# A nanobody against ribosomal protein L35AE/L33A

The starting design is a nanobody that sits against ribosomal protein L35AE/L33A from Mucilaginibacter sp. E4BP6, possibly represented here by a single domain. All structures and outcomes below are model predictions, with no experimental testing behind them.

Target: MTVSLIISIPDKMLVYYTVNCFGNKRETKIYLPTAIISYEYRQVRKYIKGMRLKIYGRNGDSVTLREDMDGYRQGELDQIVAFIAELKP

Starting design: QVQLVESGGGLVQAGGSLRLSCAASRSMFGNLIMGWYRQAPGKQRELVADITSGGTTNYADSVKGRFTIARDNAKNTAYLQMNSLKPEDTAVYYCNAALSYRVRLDLWGQGTQVTVSS

The two are predicted to dock like this:
């Protein structure tokens, strides 16, 4: 599975793009100024734990970025949260 | 809004030097990875060099030892010093910024032409 995460500055959109092993493509776009975010530490199991950033679009779409399962470092997640905060009114 | 502006391109003889600058319009860019890419006619855009906020550098094999990337965080400016230029370095050079290697910004400058004559 291939994952691409792009923040479009002109459109103020987060674009989350995946291609599974069958070649099927999924694109999730979230307009950041109106997005709702949850950023918290979670421990699901002894060795499955870390920061989790959930981004919810007004249209019902969502993206989850996890330190433990998706390989995002906390510093990366902190920067995304700060950047989103700058785009809100 | 956030903008990137490249400058410093031009025509130079082989063996010569040029210094490219990429100025950013926002002060938070001190926390970003700054990078230089190039695109020659008919080729895909390729990474030339990048530099993290902490100053760790990465170079394409084709430019190692000849090019040096640097940043001035106070001015939100990245520099690419290009020495020992070769005709194969001829391309449009673009500046780009990223939050991390995996979180890219769709933020590019207009590009600056570098032409190296033999």
């Amino acid at each position: 599975m291939t994952v691409s995460l792009i923040i479009s500055i002109p459109d103020k959109m987060l674009v989350y793009y995946t291609v599974n092993c069958f070649g099927n493509k999924r694109e999730t776009k979230i307009y950041l100024p109106t997005a709702i975010i949850s950023y918290e530490y979670r421990q699901v199991r002894k060795y499955i734990k870390g920061m989790r950033l959930k981004i919810y679009g007004r249209n019902g779409d969502s993206v989850t970025l996890r330190e433990d399962m998706d390989g995002y470092r906390q510093g990366e997640l902190d920067q995304i949260v700060a950047f989103i905060a700058e785009l809100k009114p | 809004q956030v903008q990137l502006v490249e400058s410093g391109g031009g025509l130079v003889q082989a063996g010569g030097s040029l210094r490219l600058s990429c100025a950013a319009s926002r002060s938070m860019f001190g926390n970003l990875i700054m990078g230089w890419y190039r695109q020659a006619p008919g080729k895909q855009r390729e990474l030339v060099a990048d530099i993290t906020s902490g100053g760790t550098t990465n170079y394409a094999d084709s430019v190692k030892g000849r090019f040096t990337i640097a940043r001035d965080n106070a001015k939100n400016t990245a520099y690419l010093q290009m020495n020992s230029l070769k005709p194969e370095d001829t391309a449009v050079y673009y500046c780009n910024a990223a939050l991390s290697y995996r979180v890219r910004l769709d933020l590019w400058g207009q590009g600056t032409q570098v032409t190296v004559s033999s």

Numbering runs sequentially along each chain, without an antibody scheme. In CDR3, binder R104 and D106 make backbone hydrogen bonds with the target strand at L5 and I7, while binder L99, S100 and V103 meet the target helix at E76 and I80. CDR1 lies farther along that helix, by Q79, F83 and E86.

## CDR3 between strand and helix

The first variant, D106F, replaces a binder aspartate that packs on target S8 and hydrogen-bonds to the I7 backbone. The mutation is expected to weaken the complex, so the starting design remains the running best. No reliable pose emerges, and the ring may be too bulky for this edge of the strand.

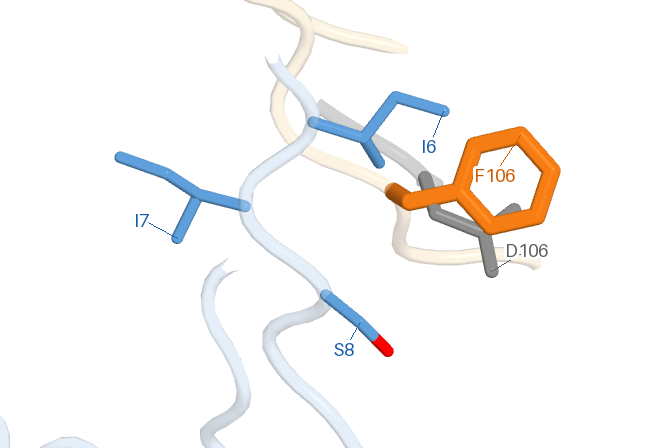
D106F beside target I6, I7 and S8, with the old side chain gray, the new one orange and target residues blue. Only one of the repeated predictions is pictured each time, with dashes for its possible hydrogen bonds; the text goes by what most predictions agree on, which may be fewer bonds.

L99F+L105V changes two CDR3 leucines that rest on target I80 and I7, respectively. Grafting the pair onto the running best loosens its predicted grip. The model cannot place this variant with confidence. Enlarging one hydrophobic side chain while shortening another could spoil the fit, but their effects cannot be separated.

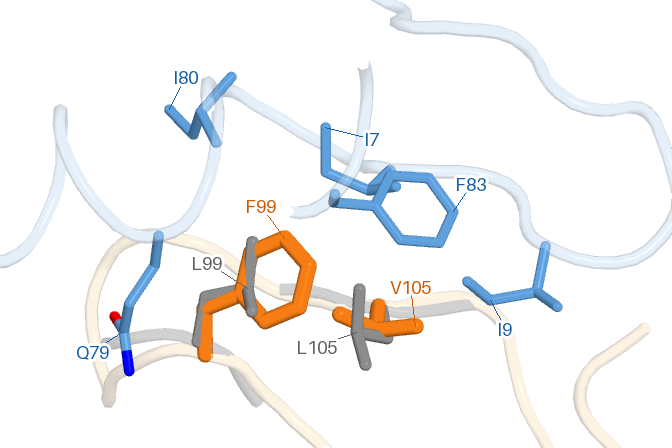
L99F+L105V with target I7, I9, Q79, I80 and F83.

R26N+L99R alters a CDR1 arginine that grazes target E86, along with the leucine on target I80. Given these mutations, the model would expect greatly diminished binding. It finds no dependable pose. A charge against the hydrophobic face of the helix is a plausible cause, though R26N may contribute.

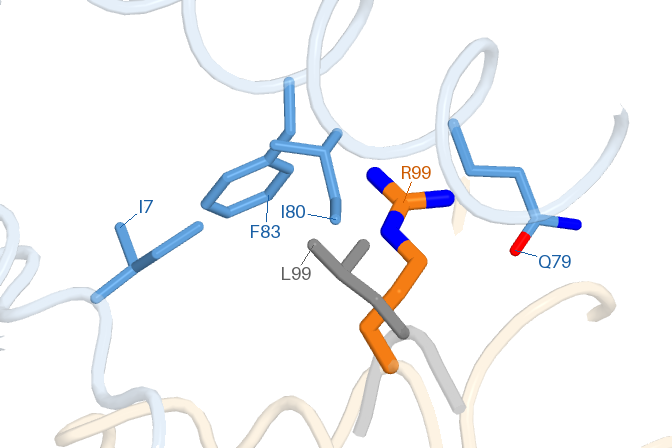
L99R with target I7, Q79, I80 and F83.

V103P replaces the binder valine that bridges target L5 on the strand and I80 on the helix. The complex is expected to be weaker, and its pose is uncertain. Proline restricts the backbone, which may disturb the strand pairing next door at binder R104.

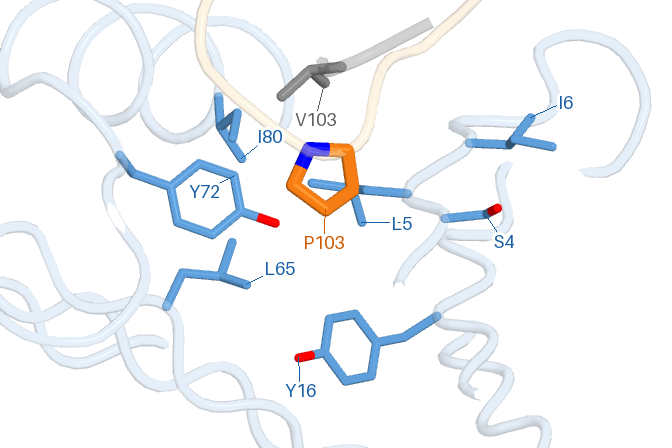
V103P laid onto the earlier design's pose, near target L5, Y72 and I80.

## The helix face and CDR1

R26L+L99I again changes the binder arginine near target E86 and the leucine on target I80. The pair improves the predicted grip and is carried forward as the running best. Binder L26 packs on target F83, and I99 reaches E76, Q79, I80 and F83. Binder R102 also gains a backbone hydrogen bond with target L5, and V103 picks up Y72. Isoleucine branches nearer the backbone and may fit the helix more closely, although either mutation could supply the gain.

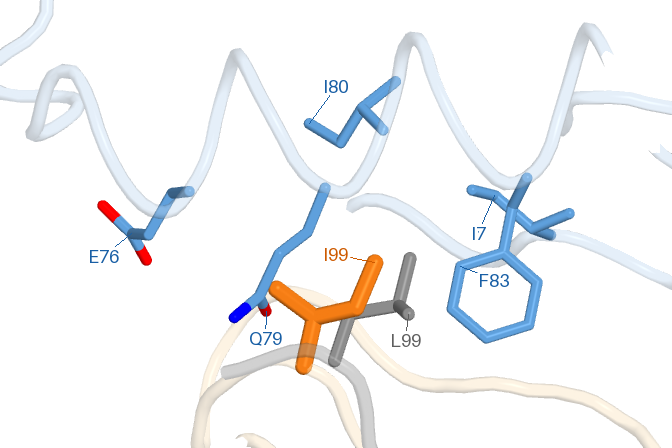
L99I with target I7, E76, Q79, I80 and F83.

L32N puts a polar amide in place of a CDR1 leucine that lies on target F83. The model would expect essentially unaltered binding, and the mutation is not kept. Binder N32 has no lasting target contact and M28 leaves target Q79, while D106 gains a hydrogen bond to target S8. The leucine's contact seems dispensable, or its loss is offset.

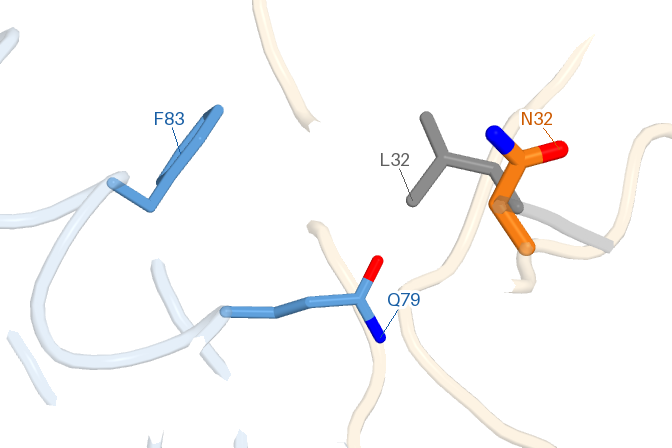
L32N near target Q79 and F83.

## The strand edge and the core of CDR3

D106G removes a binder side chain that now packs on target I6 and S8, at a residue bonded to the I7 backbone. The mutation is expected to weaken the complex. The backbone bond survives, but the packing goes. Binder L26 and M28 also lose target F83 and Q79, and R102 loses its bond to L5. Glycine's flexibility may let the whole loop sit less firmly.

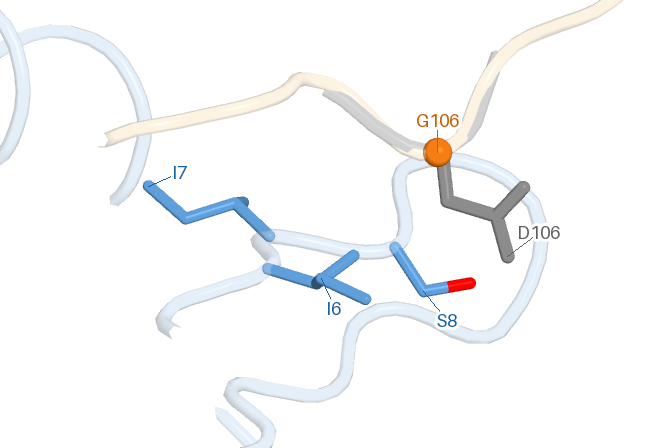
D106G beside target I6, I7 and S8.

I99L+D106G combines that glycine with a return to leucine where binder I99 touches target E76, Q79, I80 and F83. Grafting both onto the running best sharply loosens its predicted grip. No convincing pose remains. The drop exceeds that of D106G alone, which suggests that isoleucine suits position 99 better than leucine.

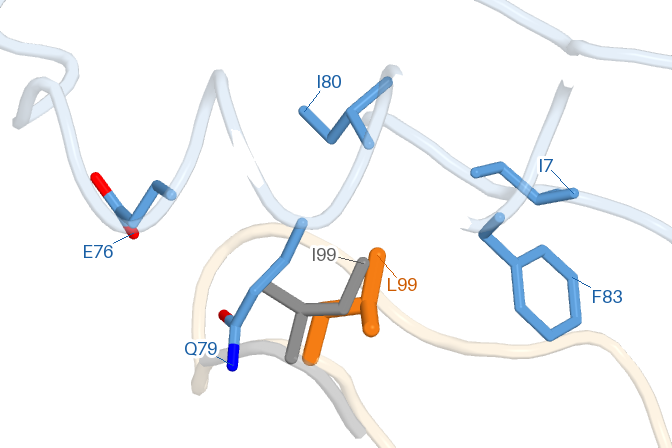
I99L with target I7, E76, Q79, I80 and F83.

R102S shortens a binder arginine that packs on target Y72 and hydrogen-bonds to the backbones of L5, D70 and G71. Given this mutation, the model would expect diminished binding. Serine only brushes target L5 and E76. It probably lacks the reach to lie along the tyrosine and donate hydrogen bonds to the target loop.

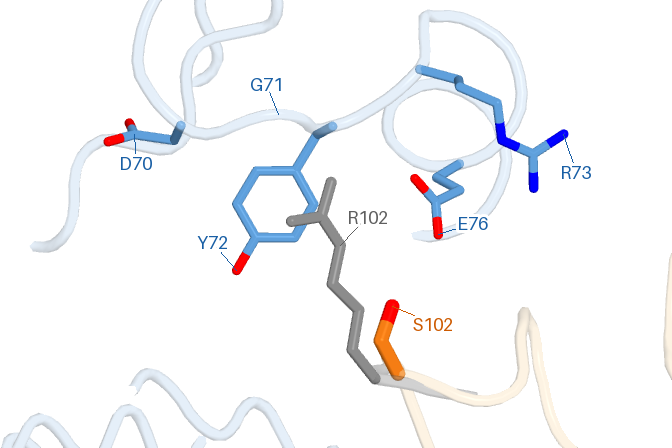
R102S with target D70, G71, Y72, R73 and E76.

I99K+L107S replaces the binder isoleucine on the target helix and a leucine covering target I9 and P10. A much weaker complex is expected, and the model settles on no clear pose. Both mutations put polar groups against greasy surfaces, so either or both may be responsible.

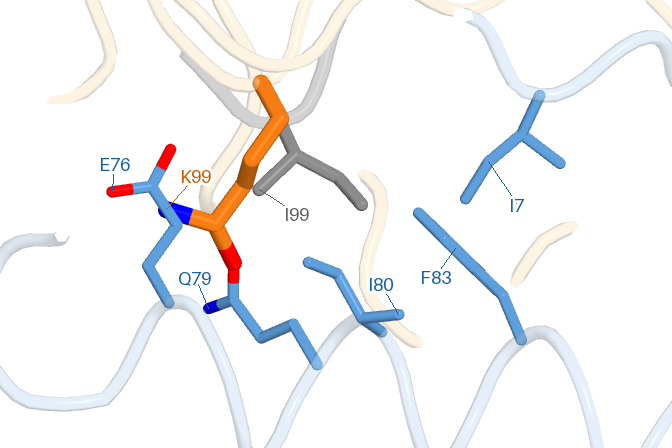
I99K with target I7, E76, Q79, I80 and F83.

## The ends of the helix and strand

S27W+D106L changes a CDR1 serine in glancing contact with target E86, plus the aspartate along target I6, I7 and S8. The pair tightens the predicted grip and becomes the running best. Binder W27 packs on target A82 and E86. L106 keeps the S8 packing and the I7 backbone bond, and adds a backbone bond with I9. Broader helix coverage and longer strand pairing could both help, and neither mutation is tested alone.

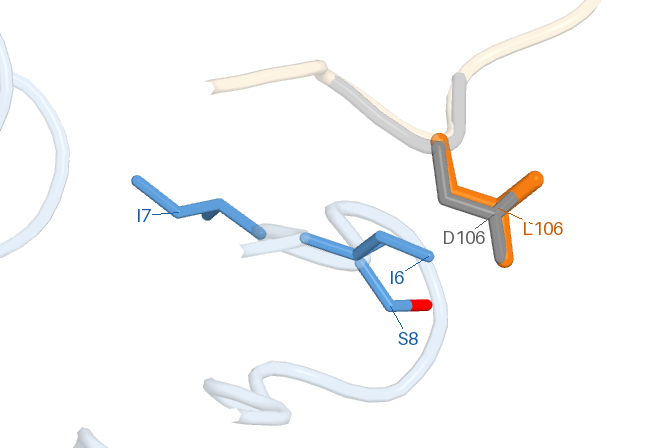
D106L beside target I6, I7 and S8.

L107F enlarges the binder leucine resting on target I9. The model would expect about the same binding, so leucine stays. F107 still packs on I9, and binder W108 gains target P10, while binder N31 loses its backbone hydrogen bond to target Q79. This site appears to accept either hydrophobic shape.

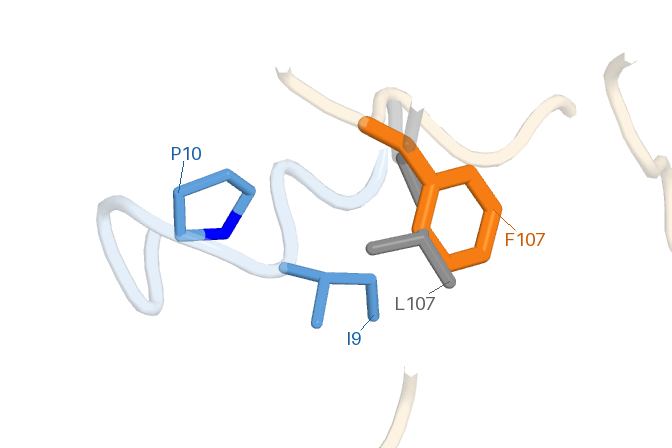
L107F with target I9 and P10.

L105I moves the branch point of a binder side chain lying between target I7 and F83. It is expected to strengthen the complex and joins the running best. I105 packs on target I9 and F83, and the bond from binder N31 to target Q79 is lost. The contacts alone do not explain the gain, but isoleucine's preference for an extended backbone may steady the paired strand.

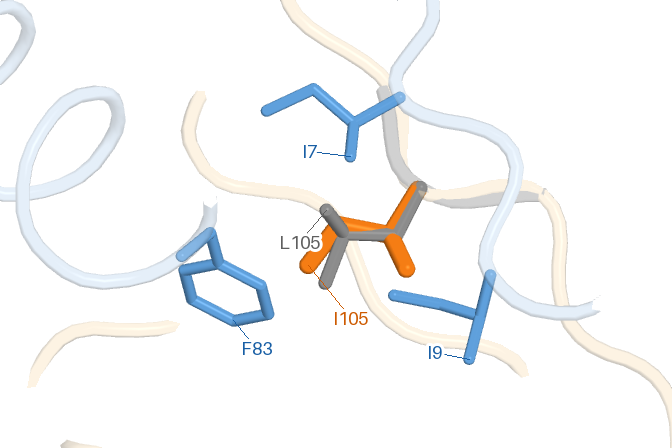
L105I with target I7, I9 and F83.

## Around target E76 and I80

L26V+V103L shortens a CDR1 leucine that now only skims target F83 and lengthens the valine on target L5 and I80. Grafting the pair onto the running best greatly loosens its predicted grip. Binder V26 has no consistent contact, while L103 touches target L5, Y72 and I80. Binder W27 comes off F83, S100 stops packing on E76, and R102 loses its salt bridge with E76. The larger residue at 103 may displace the loop, though L26V could share the blame.

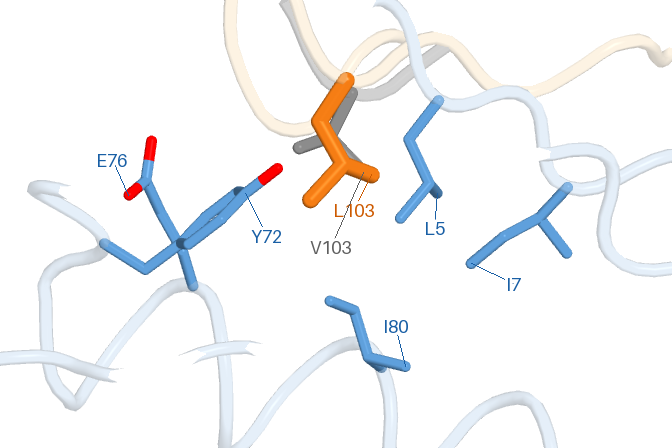
V103L with target L5, I7, Y72, E76 and I80.

S100N changes a binder serine that packs on and hydrogen-bonds to target E76. Given this mutation, the model would expect reduced binding. Asparagine keeps both interactions, and binder I105 and L106 gain target I7 and I6. However, binder W27 leaves target E86 and the R102 salt bridge to E76 breaks. The larger amide may crowd the arginine away from that glutamate.

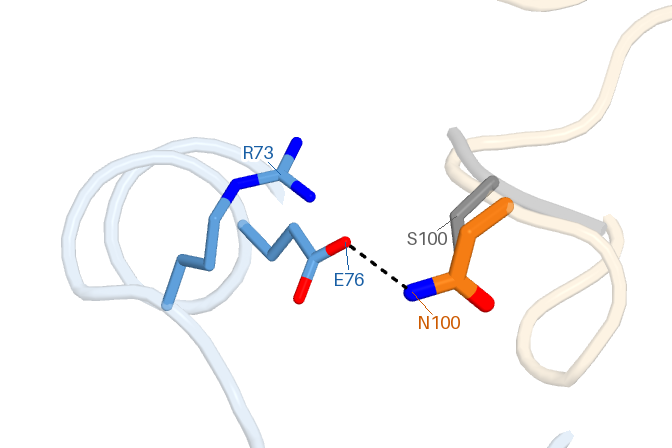
S100N with target R73 and E76.

I99A cuts back the binder isoleucine spanning target E76, Q79, I80 and F83. The mutation is expected to weaken the complex severely. No trustworthy pose is found, probably because a methyl group cannot fill the space against the helix.

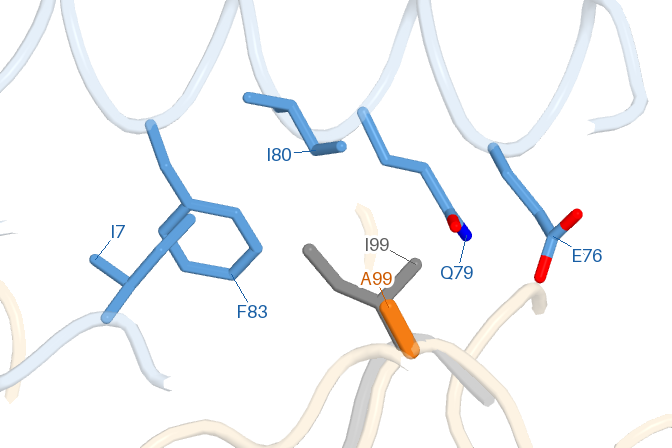
I99A with target I7, E76, Q79, I80 and F83.

I99S puts a small polar residue at the same helix contact. Grafting it onto the running best leaves a far looser predicted grip, again without a well-defined pose. As with alanine, lost hydrophobic bulk is the likely reason, and a hydroxyl apparently does not make up for it.

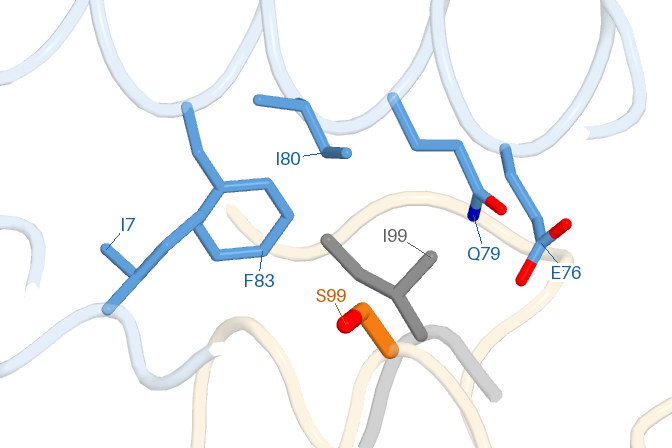
I99S laid onto the earlier design's pose, with target I7, E76, Q79, I80 and F83.

## The final design and what the target favors

The best design overall carries R26L+S27W+L99I+L105I+D106L. It is predicted to bind far better than the start, with moderate confidence in the modelled interface.

Final design: QVQLVESGGGLVQAGGSLRLSCAASLWMFGNLIMGWYRQAPGKQRELVADITSGGTTNYADSVKGRFTIARDNAKNTAYLQMNSLKPEDTAVYYCNAAISYRVRILLWGQGTQVTVSS

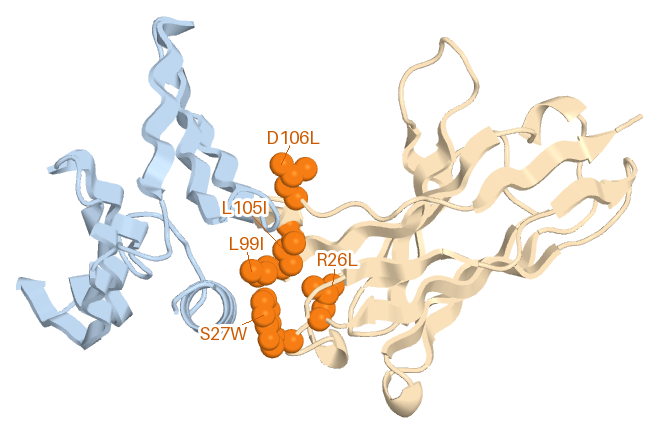
The final complex, with the target pale blue, the binder pale orange and side chains that differ from the start as orange spheres.

The predictions favor a CDR3 that pairs its backbone with target L5, I7 and I9, through binder positions 102, 104 and 106, while packing hydrophobic side chains toward the helix. Isoleucine is preferred at binder 99, against target I80 and F83, and at 105, against I9 and F83. Valine at 103 bridges target L5 and I80, and leucine or phenylalanine at 107 covers I9.

On the polar side, they favor a small serine at binder 100 for target E76, and a long arginine at 102 to reach G71, Y72 and E76. Tryptophan at 27, on target F83 and E86, and leucines at 26 and 106 belong to favored pairs, so their individual value is less certain. Binder 32 tolerates asparagine.

The predictions argue against small residues at binder 99, proline at 103, glycine or phenylalanine at 106, asparagine at 100 and serine at 102. Charged or aromatic residues at 99, leucine at 103, valine at 105 and serine at 107 also look risky, though each is seen only alongside a second mutation.